Engineer: The target is the ribonuclease VapC from Chloroflexota.

Target sequence: MRYLLDTNICIYCINRRYPQLFDRVLLEHREFGVSISAISKAEMYAGSHRRRVPARYRQEQDEFLSYFPSLPFDDAAADIYGQIHARLRDRGQLMGVADMQIAAIAMANDLTVVTHDLRGFTRLSDLPIEDWTVA

Starting binder: MTRREEIRARMRERHAVMAELMEINRALWAIKDKLKALRQSPAASDRERELIAEAEDIVNPYIDQVRDKLEALHAENEADLEELEQ

The two are predicted to dock like this:
């Protein structure tokens, strides 16, 4: 297991925002292993339970989520989250709570975060990141 | 060439450069992970740990430089995308 997708990468795969992204995710999953966090799933479920979301979208979301193992925000991730929060607060560089939780899960599991938000996650110099929308 | 065609052309060039930098980034992190594993080996001598630390000092600045360039190219592409969407 090498990669953890951020929430927006998951959404881009479902919405086909970047034509080759989902094929790249499946290739990397087969080669190295791709995971999704429970934090991203919570954000996606919150979005898909809105009143006017079509049943087809929820089905496509459920199908997408079924391809990848889900990682919890557990006690090890919670401790790393505290370290990230203190570090970024001291620099005036706090990220959104969900993004810091995703980073903490990735660091707890020695994973690379796959993201298109190169400004957010790069605030953590010890977290490897990749952007698969560019290739 | 129209202004929109010019913007799209330079965005394509930046995407190609970013893709190559992502490959370099992956390679540099793979080297860094290997160096960390060697440093953490209980069999490593003090001299071997010094050599590993020297190698990390060589690798880390390149990781930082590649990351900085990727951020800059990303920001340029975001600005161009906003112009196209006007």
């Amino acid at each position: 297991m090498r990669y953890l997708l951020d929430t927006n990468i998951c959404i881009y795969c479902i919405n086909r925002r970047y034509p080759q992204l989902f094929d790249r995710v499946l290739l990397e999953h087969r080669e190295f292993g791709v995971s999704i966090s429970a934090i991203s799933k919570a954000e996606m479920y919150a979005g898909s339970h809105r009143r006017r979301v079509p049943a087809r979208y929820r089905q496509e979301q459920d199908e997408f989520l079924s391809y990848f193992p889900s990682l919890p925000f557990d006690d090890a991730a919670a401790d790393i989250y505290g370290q990230i929060h203190a570090r970024l607060r001291d620099r005036g560089q706090l990220m959104g709570v969900a993004d810091m939780q995703i980073a903490a899960i990735a660091m707890a599991n020695d994973l690379t975060v796959v993201t298109h938000d190169l400004r957010g996650f790069t605030r953590l110099s010890d977290l490897p990141i990749e952007d698969w929308t560019v290739a | 060439m129209t202004r929109r065609e010019e913007i799209r052309a330079r965005m394509r060039e930046r995407h190609a450069v970013m893709a190559e930098l992502m490959e370099i980034n992956r390679a540099l992190w793979a080297i860094k992970d290997k160096l960390k594993a060697l440093r953490q080996s209980p069999a490593a001598s003090d001299r071997e740990r010094e050599l590993i630390a020297e190698a990390e000092d060589i690798v880390n600045p390149y990781i930082d430089q590649v990351r900085d360039k990727l951020e800059a190219l990303h920001a340029e592409n975001e600005a161009d995308l906003e112009e196209l969407e006007q």

Analyst: Every structure and binding outcome here comes from computation, not measurement.

Engineer: What is the predicted effect of the binder mutation W29Y on binding?

Analyst: Decline, and a large one. W29, on the binder's first helix, lies against the target's loop residues D126, L127 and P128. With tyrosine, no reliable binding pose emerges. The broad tryptophan ring probably covers that loop in a way a smaller ring cannot. The starting binder remains the working design.

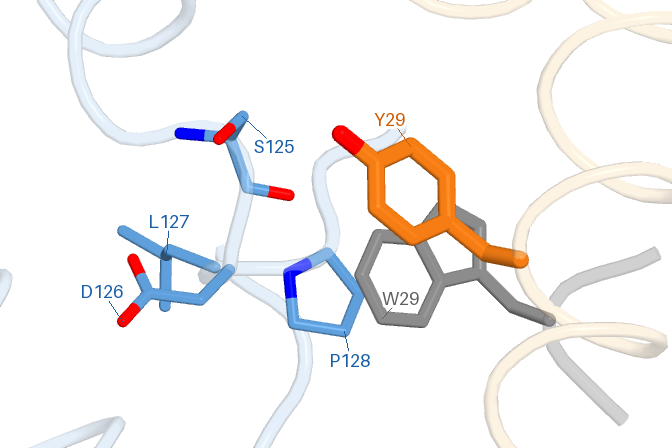
W29Y beside target residues S125 to P128, with the old side chain gray, the new one orange and the target's residues blue. Here and below, any dashes link polar atoms that lie close in one sampled model; the text follows the consensus of the predictions, so the two can differ.

Engineer: Should E71I bind worse than the working design?

Analyst: No, it is predicted to bind better. E71, on the second helix, hydrogen bonds to the target's T122 and rests against it. Isoleucine gives up the bond but keeps the packing, while the binder's A19 loses contact with target A135. A nonpolar side chain may suit threonine's methyl group better than a charge that must shed water. E71I becomes the working design.

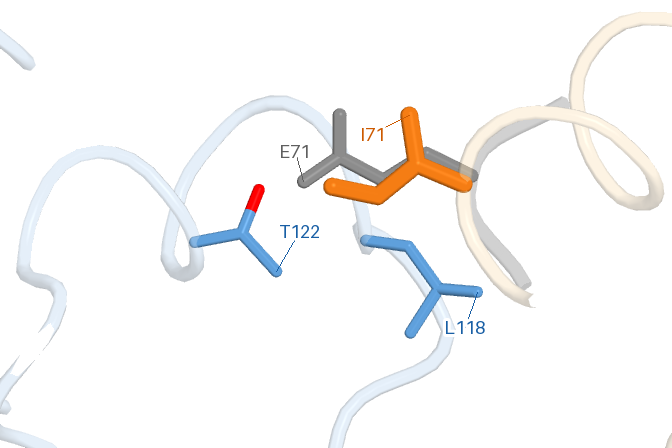
E71I with target residues L118 and T122.

Engineer: Does R67I bring about stronger binding?

Analyst: No, predicted binding weakens sharply. R67, on the second helix, lies against the target's T122 and hydrogen bonds to the loop backbone at L124, S125 and L127. Isoleucine is shorter and has no side-chain donor, which likely explains why the variant has no dependable pose.

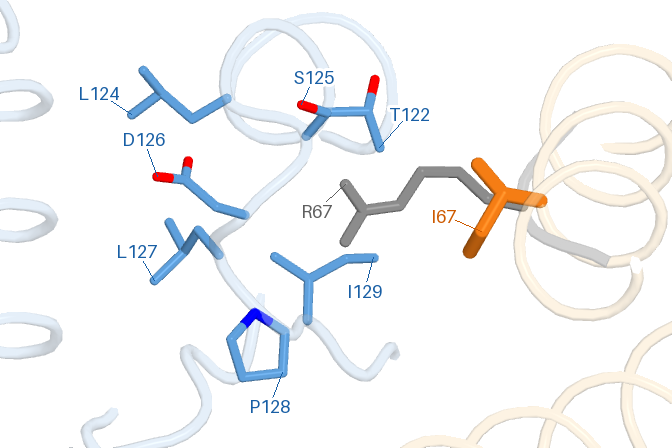
R67I, overlaid on the earlier design's pose, with target residues T122 and L124 to I129.

Engineer: How would you sum up the prediction for H74T?

Analyst: A steep decline. H74, further along the second helix, sits against the target's L118, whereas threonine only grazes L118 and H116. The binder's I71 picks up contact with target L118 and R119, but its R26 stops packing against target E130. Threonine seems too short to fill the ring's place.

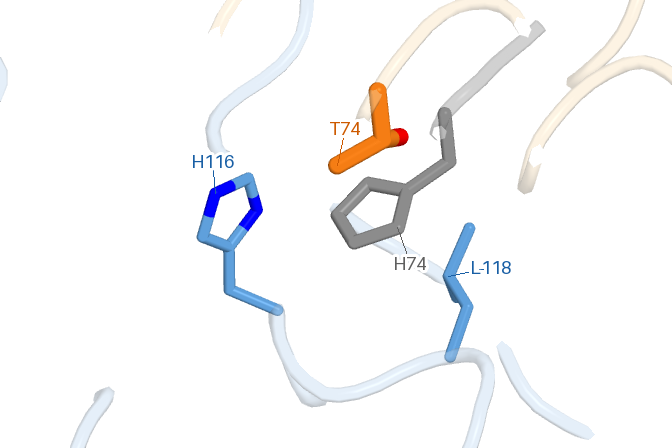
H74T with target residues H116 and L118.

Engineer: In deciding what to keep, should we expect M22N to bind worse?

Analyst: Yes, far worse in the prediction. M22, on the first helix, nestles against the target's L118, E130 and D131. Asparagine merely brushes D131 and V134. A long, flexible, nonpolar side chain can mold itself to that surface, and a short amide presumably leaves it uncovered.

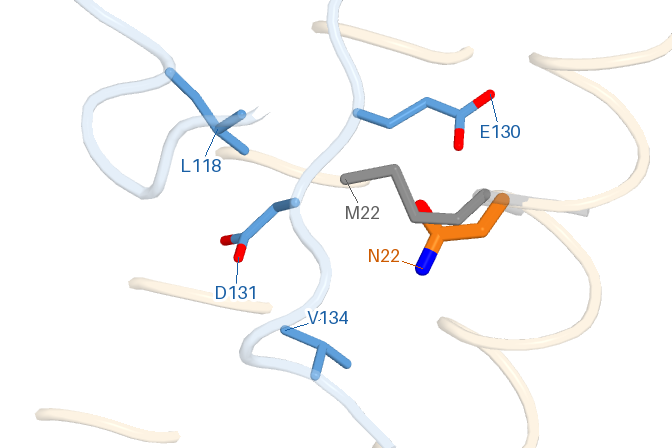
M22N with target residues L118, E130, D131 and V134.

Engineer: Does R67Y strengthen binding?

Analyst: No, modelled binding falls a long way, and no convincing pose is found. Tyrosine offers bulk and a hydroxyl, but apparently cannot reproduce arginine's hydrogen bonds to the backbone of target L124, S125 and L127. Together with R67I, this suggests the loop needs a long side chain with several donors at its tip.

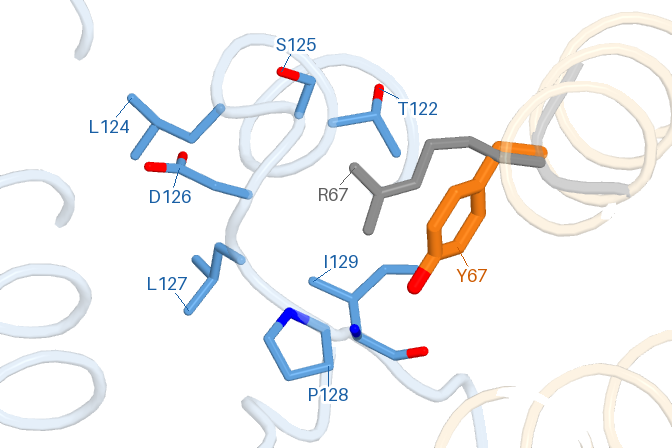
R67Y, overlaid on the earlier design's pose, with target residues T122 and L124 to I129.

Engineer: What is the forecast for H15N?

Analyst: Improvement. Position 15 is on the first helix at the edge of the interface, where histidine and asparagine alike only skim the target's V134. The contacts don't explain the predicted gain. The working design now carries H15N/E71I.

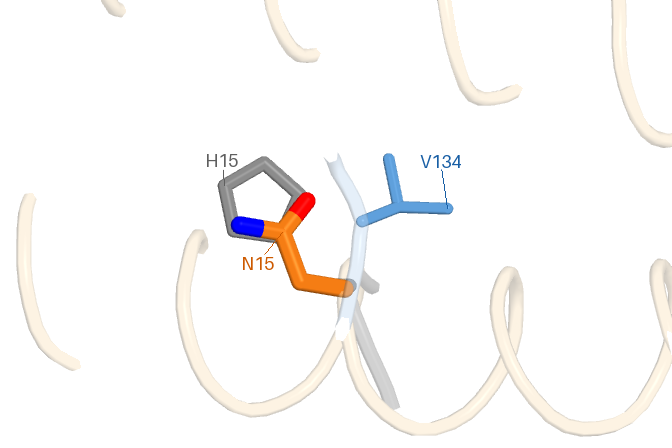
H15N with target residue V134.

Engineer: Is R47E expected to bind worse than that working design?

Analyst: No, predicted binding is about the same. Neither arginine nor glutamate at this second-helix position makes lasting contact with the target, which is probably why reversing the charge matters so little. The working design keeps R47.

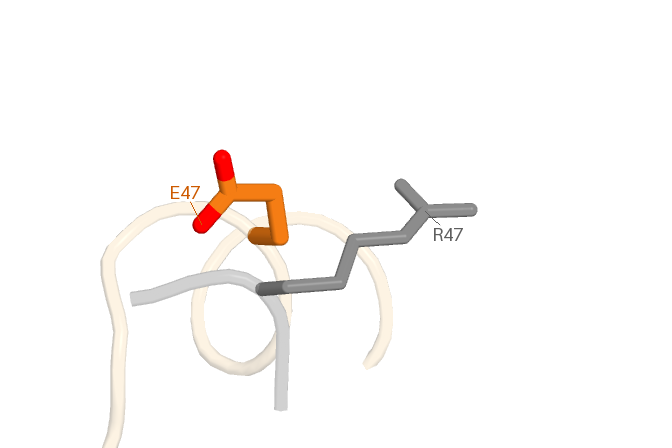
R47E, with no target residue near enough to be drawn.

Engineer: Does W29Y give stronger binding now that H15N/E71I is in place?

Analyst: No, predicted binding again drops steeply. This time there is a pose to inspect: tyrosine holds on to the target's P128 but loses D126 and L127. The binder's R26 also stops packing against target E130, and its R67 loses the backbone bond to target S125. Tryptophan's larger surface may help seat those other side chains too.

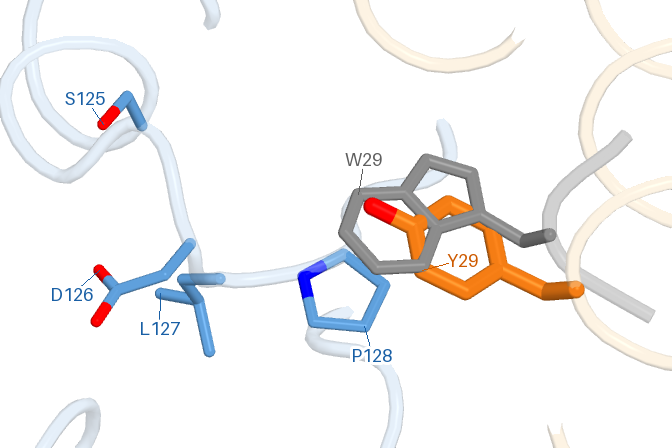
W29Y with target residues S125, D126, L127 and P128.

Engineer: Briefly, what is the computed consequence of L81M?

Analyst: Essentially none. Position 81 lies near the end of the second helix, and neither residue engages the target consistently. One nonpolar side chain replaces another away from the interface, and the mutation is not carried forward.

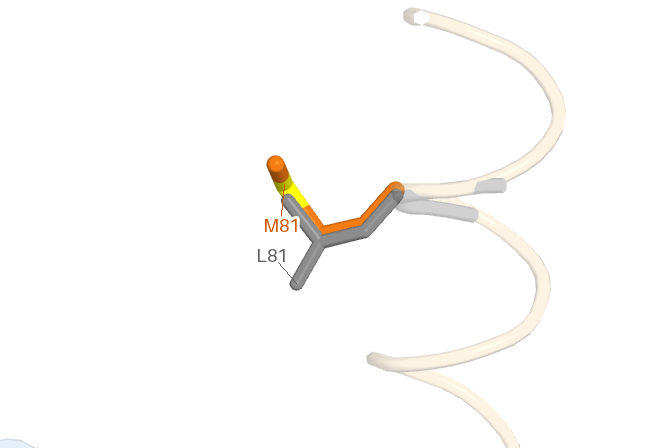
L81M, with no target residue within drawing range.

Engineer: Would E78D bind worse than the working design?

Analyst: Yes, it is predicted to be worse. E78, on the second helix, lightly touches the target's H116, and the shorter aspartate loses that contact. The binder's H74 gains a hydrogen bond to the H116 backbone, yet the variant still falls behind. Glutamate's reach may matter, or aspartate's lower preference for helices.

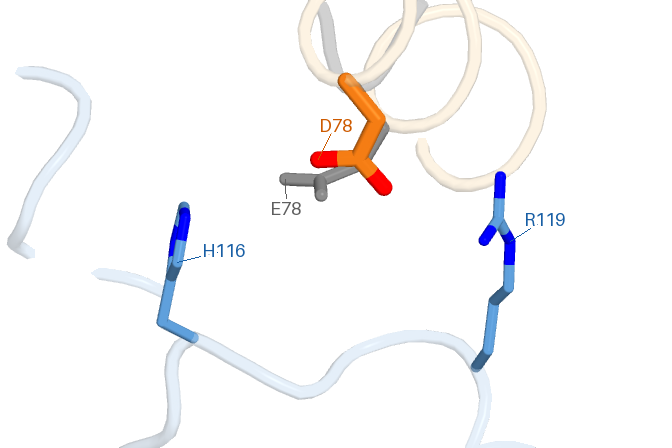
E78D with target residues H116 and R119.

Engineer: Does E23H lead to stronger binding?

Analyst: No, predicted binding roughly matches the working design, which stays as it is. E23, on the first helix, only grazes the target's R24, and histidine has no persistent contact. The binder's R67 also loses its bond to the target's S125 backbone. Despite their opposite charges, E23 and R24 seem to contribute little as a pair.

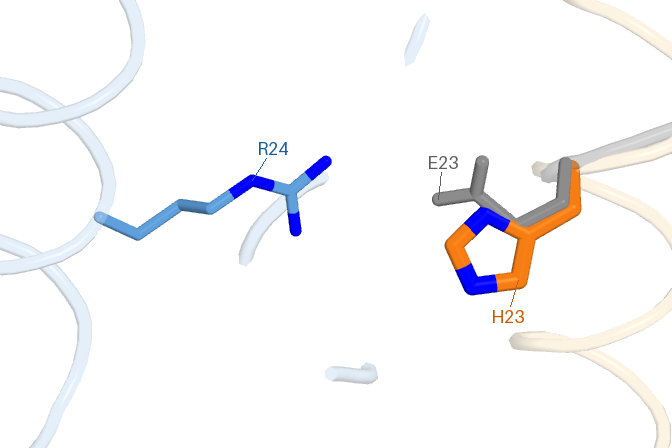
E23H with target residue R24.

Engineer: What is expected of binding with M22E?

Analyst: Decline, a severe one, with no trustworthy pose. In the working design, M22 rests against the target's E130 and D131, so glutamate would bring a negative charge up to acidic neighbors. Repulsion is plausible, but neutral asparagine also fares badly here, so the shared cause may be the loss of methionine's nonpolar packing.

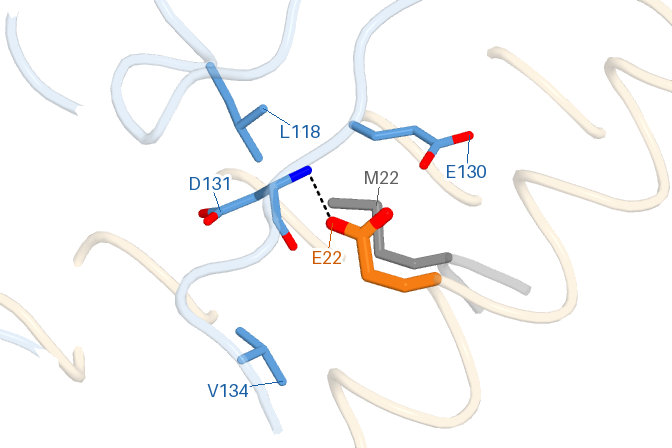
M22E with target residues L118, E130, D131 and V134.

Engineer: Should we expect weaker binding from R26K?

Analyst: Yes, much weaker by prediction. R26, on the first helix, hydrogen bonds to Y3 on a target strand and forms salt bridges with target E28 and E130. Lysine still lies against E130 but loses the hydrogen bond and the bridges, while remaining near the target's like-charged R24. Positive charge alone appears insufficient without the reach and spread of arginine's guanidinium group.

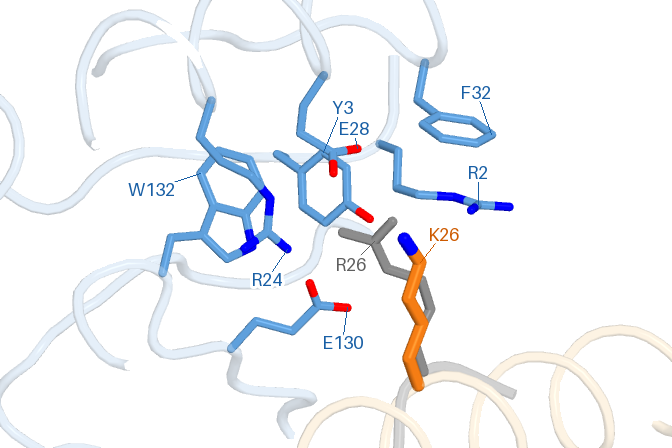
R26K with target residues R2, Y3, R24, E28, F32, E130 and W132.

Engineer: Does R26L make binding stronger?

Analyst: No, computed binding is far weaker, and the variant finds no reliable pose. Leucine removes the like charge next to the target's R24, but it can neither bond to Y3 nor pair with E28 and E130. Those polar interactions probably outweigh any relief from repulsion.

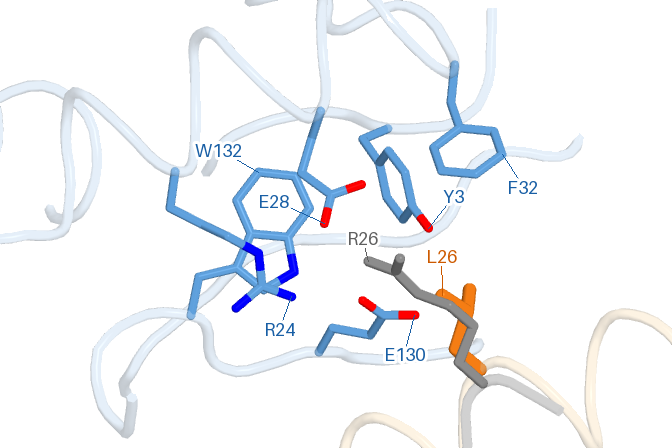
R26L, overlaid on the earlier design's pose, with target residues Y3, R24, E28, F32, E130 and W132.

Engineer: And the short verdict on R26I?

Analyst: A large predicted decline, again without a credible pose. Isoleucine branches closer to the backbone than leucine, but likewise offers nothing to the target's Y3 hydroxyl or the E28 and E130 carboxylates. All the substitutions here point to a need for arginine's bonding geometry.

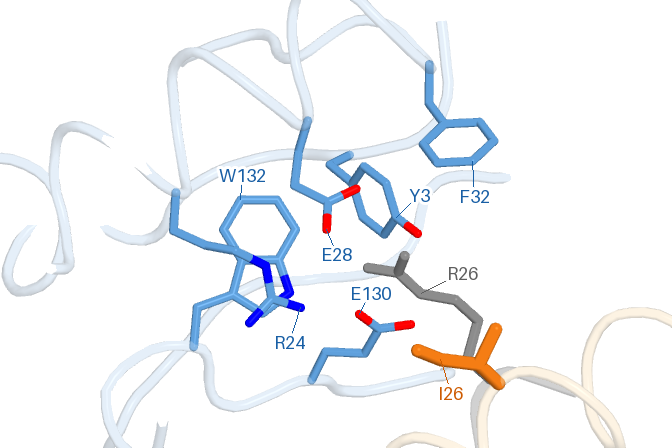
R26I, overlaid on the earlier design's pose, with target residues Y3, R24, E28, F32, E130 and W132.

Engineer: Is E78G likely to bind worse than the working design?

Analyst: Yes, far worse in the prediction, with no well-defined pose. Losing a faint contact with the target's H116 hardly accounts for that. Glycine favors helices even less than aspartate does, so both mutations may loosen the stretch of second helix that presents the binder's H74, though that is an inference.

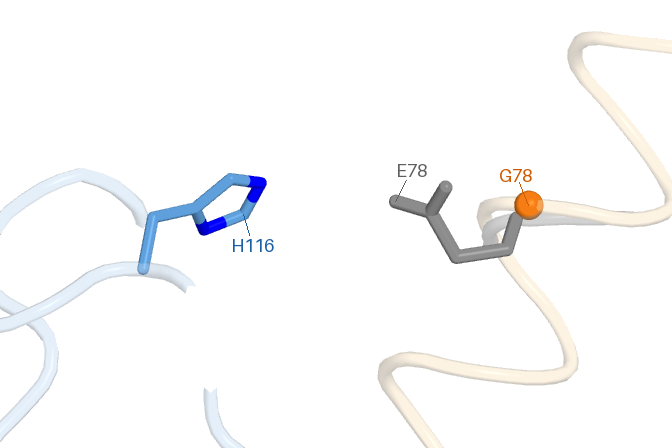
E78G, overlaid on the earlier design's pose, with target residue H116.

Engineer: Does D33S bring about stronger binding?

Analyst: No, predicted binding stays about level. D33, on the first helix, just brushes the target's R2, and serine makes no sustained contact. The binder's E78 gains a salt bridge to target R119, without a net benefit. The working design keeps D33.

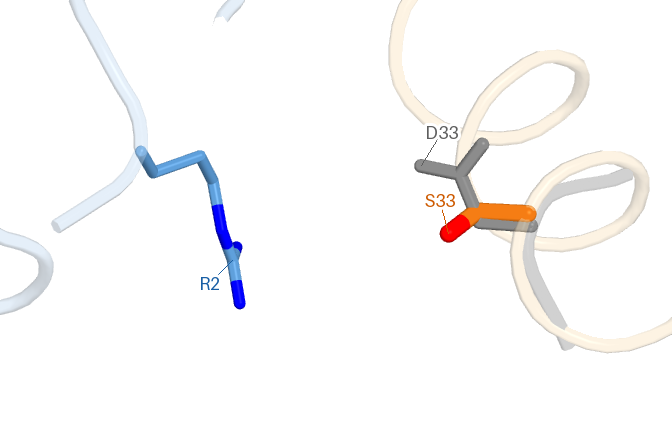
D33S with target residue R2.

Engineer: Which design comes out best overall?

Analyst: H15N/E71I, which has a confidently modelled interface and is predicted to bind far better than the starting binder.

Its sequence is: MTRREEIRARMRERNAVMAELMEINRALWAIKDKLKALRQSPAASDRERELIAEAEDIVNPYIDQVRDKLIALHAENEADLEELEQ

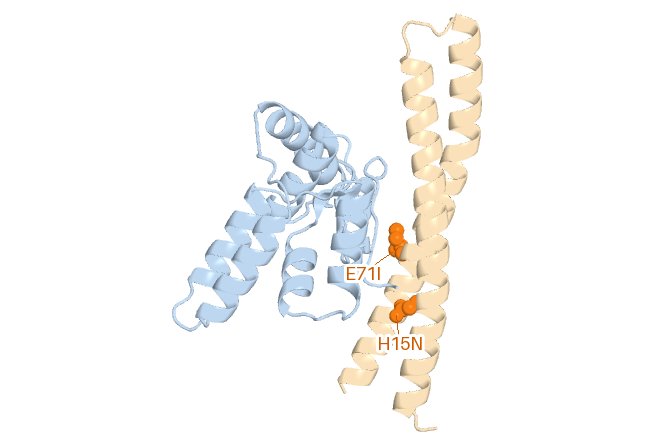
The whole final complex, with the target pale blue, the binder pale orange and the side chains that differ from the start as orange spheres.

Engineer: What does this target want from a binder?

Analyst: The predictions favor two helices laid against the target's C-terminal region, anchored by arginines. Binder R26 links target Y3, E28 and E130, while binder R67 grips the loop backbone at L124, S125 and L127. Around them, the binder does best with broad tryptophan at 29 over target D126 to P128, flexible methionine at 22 against E130 and D131, histidine at 74 against H116 and L118, and nonpolar isoleucine at 71 on T122. Binder M18 on target V134 and binder N25, bonded to the I129 backbone, also contribute contacts, though neither is varied here.

At the binder's edge, the predictions prefer asparagine at 15, for unclear reasons, and glutamate at 78. Positions 23, 33, 47 and 81 tolerate the mutations tried. The changes to avoid, as modelled, are replacing either anchoring arginine, even with lysine at 26, shrinking the side chains at 29 or 74, putting a polar or acidic residue at 22, and placing a poor helix former at 78.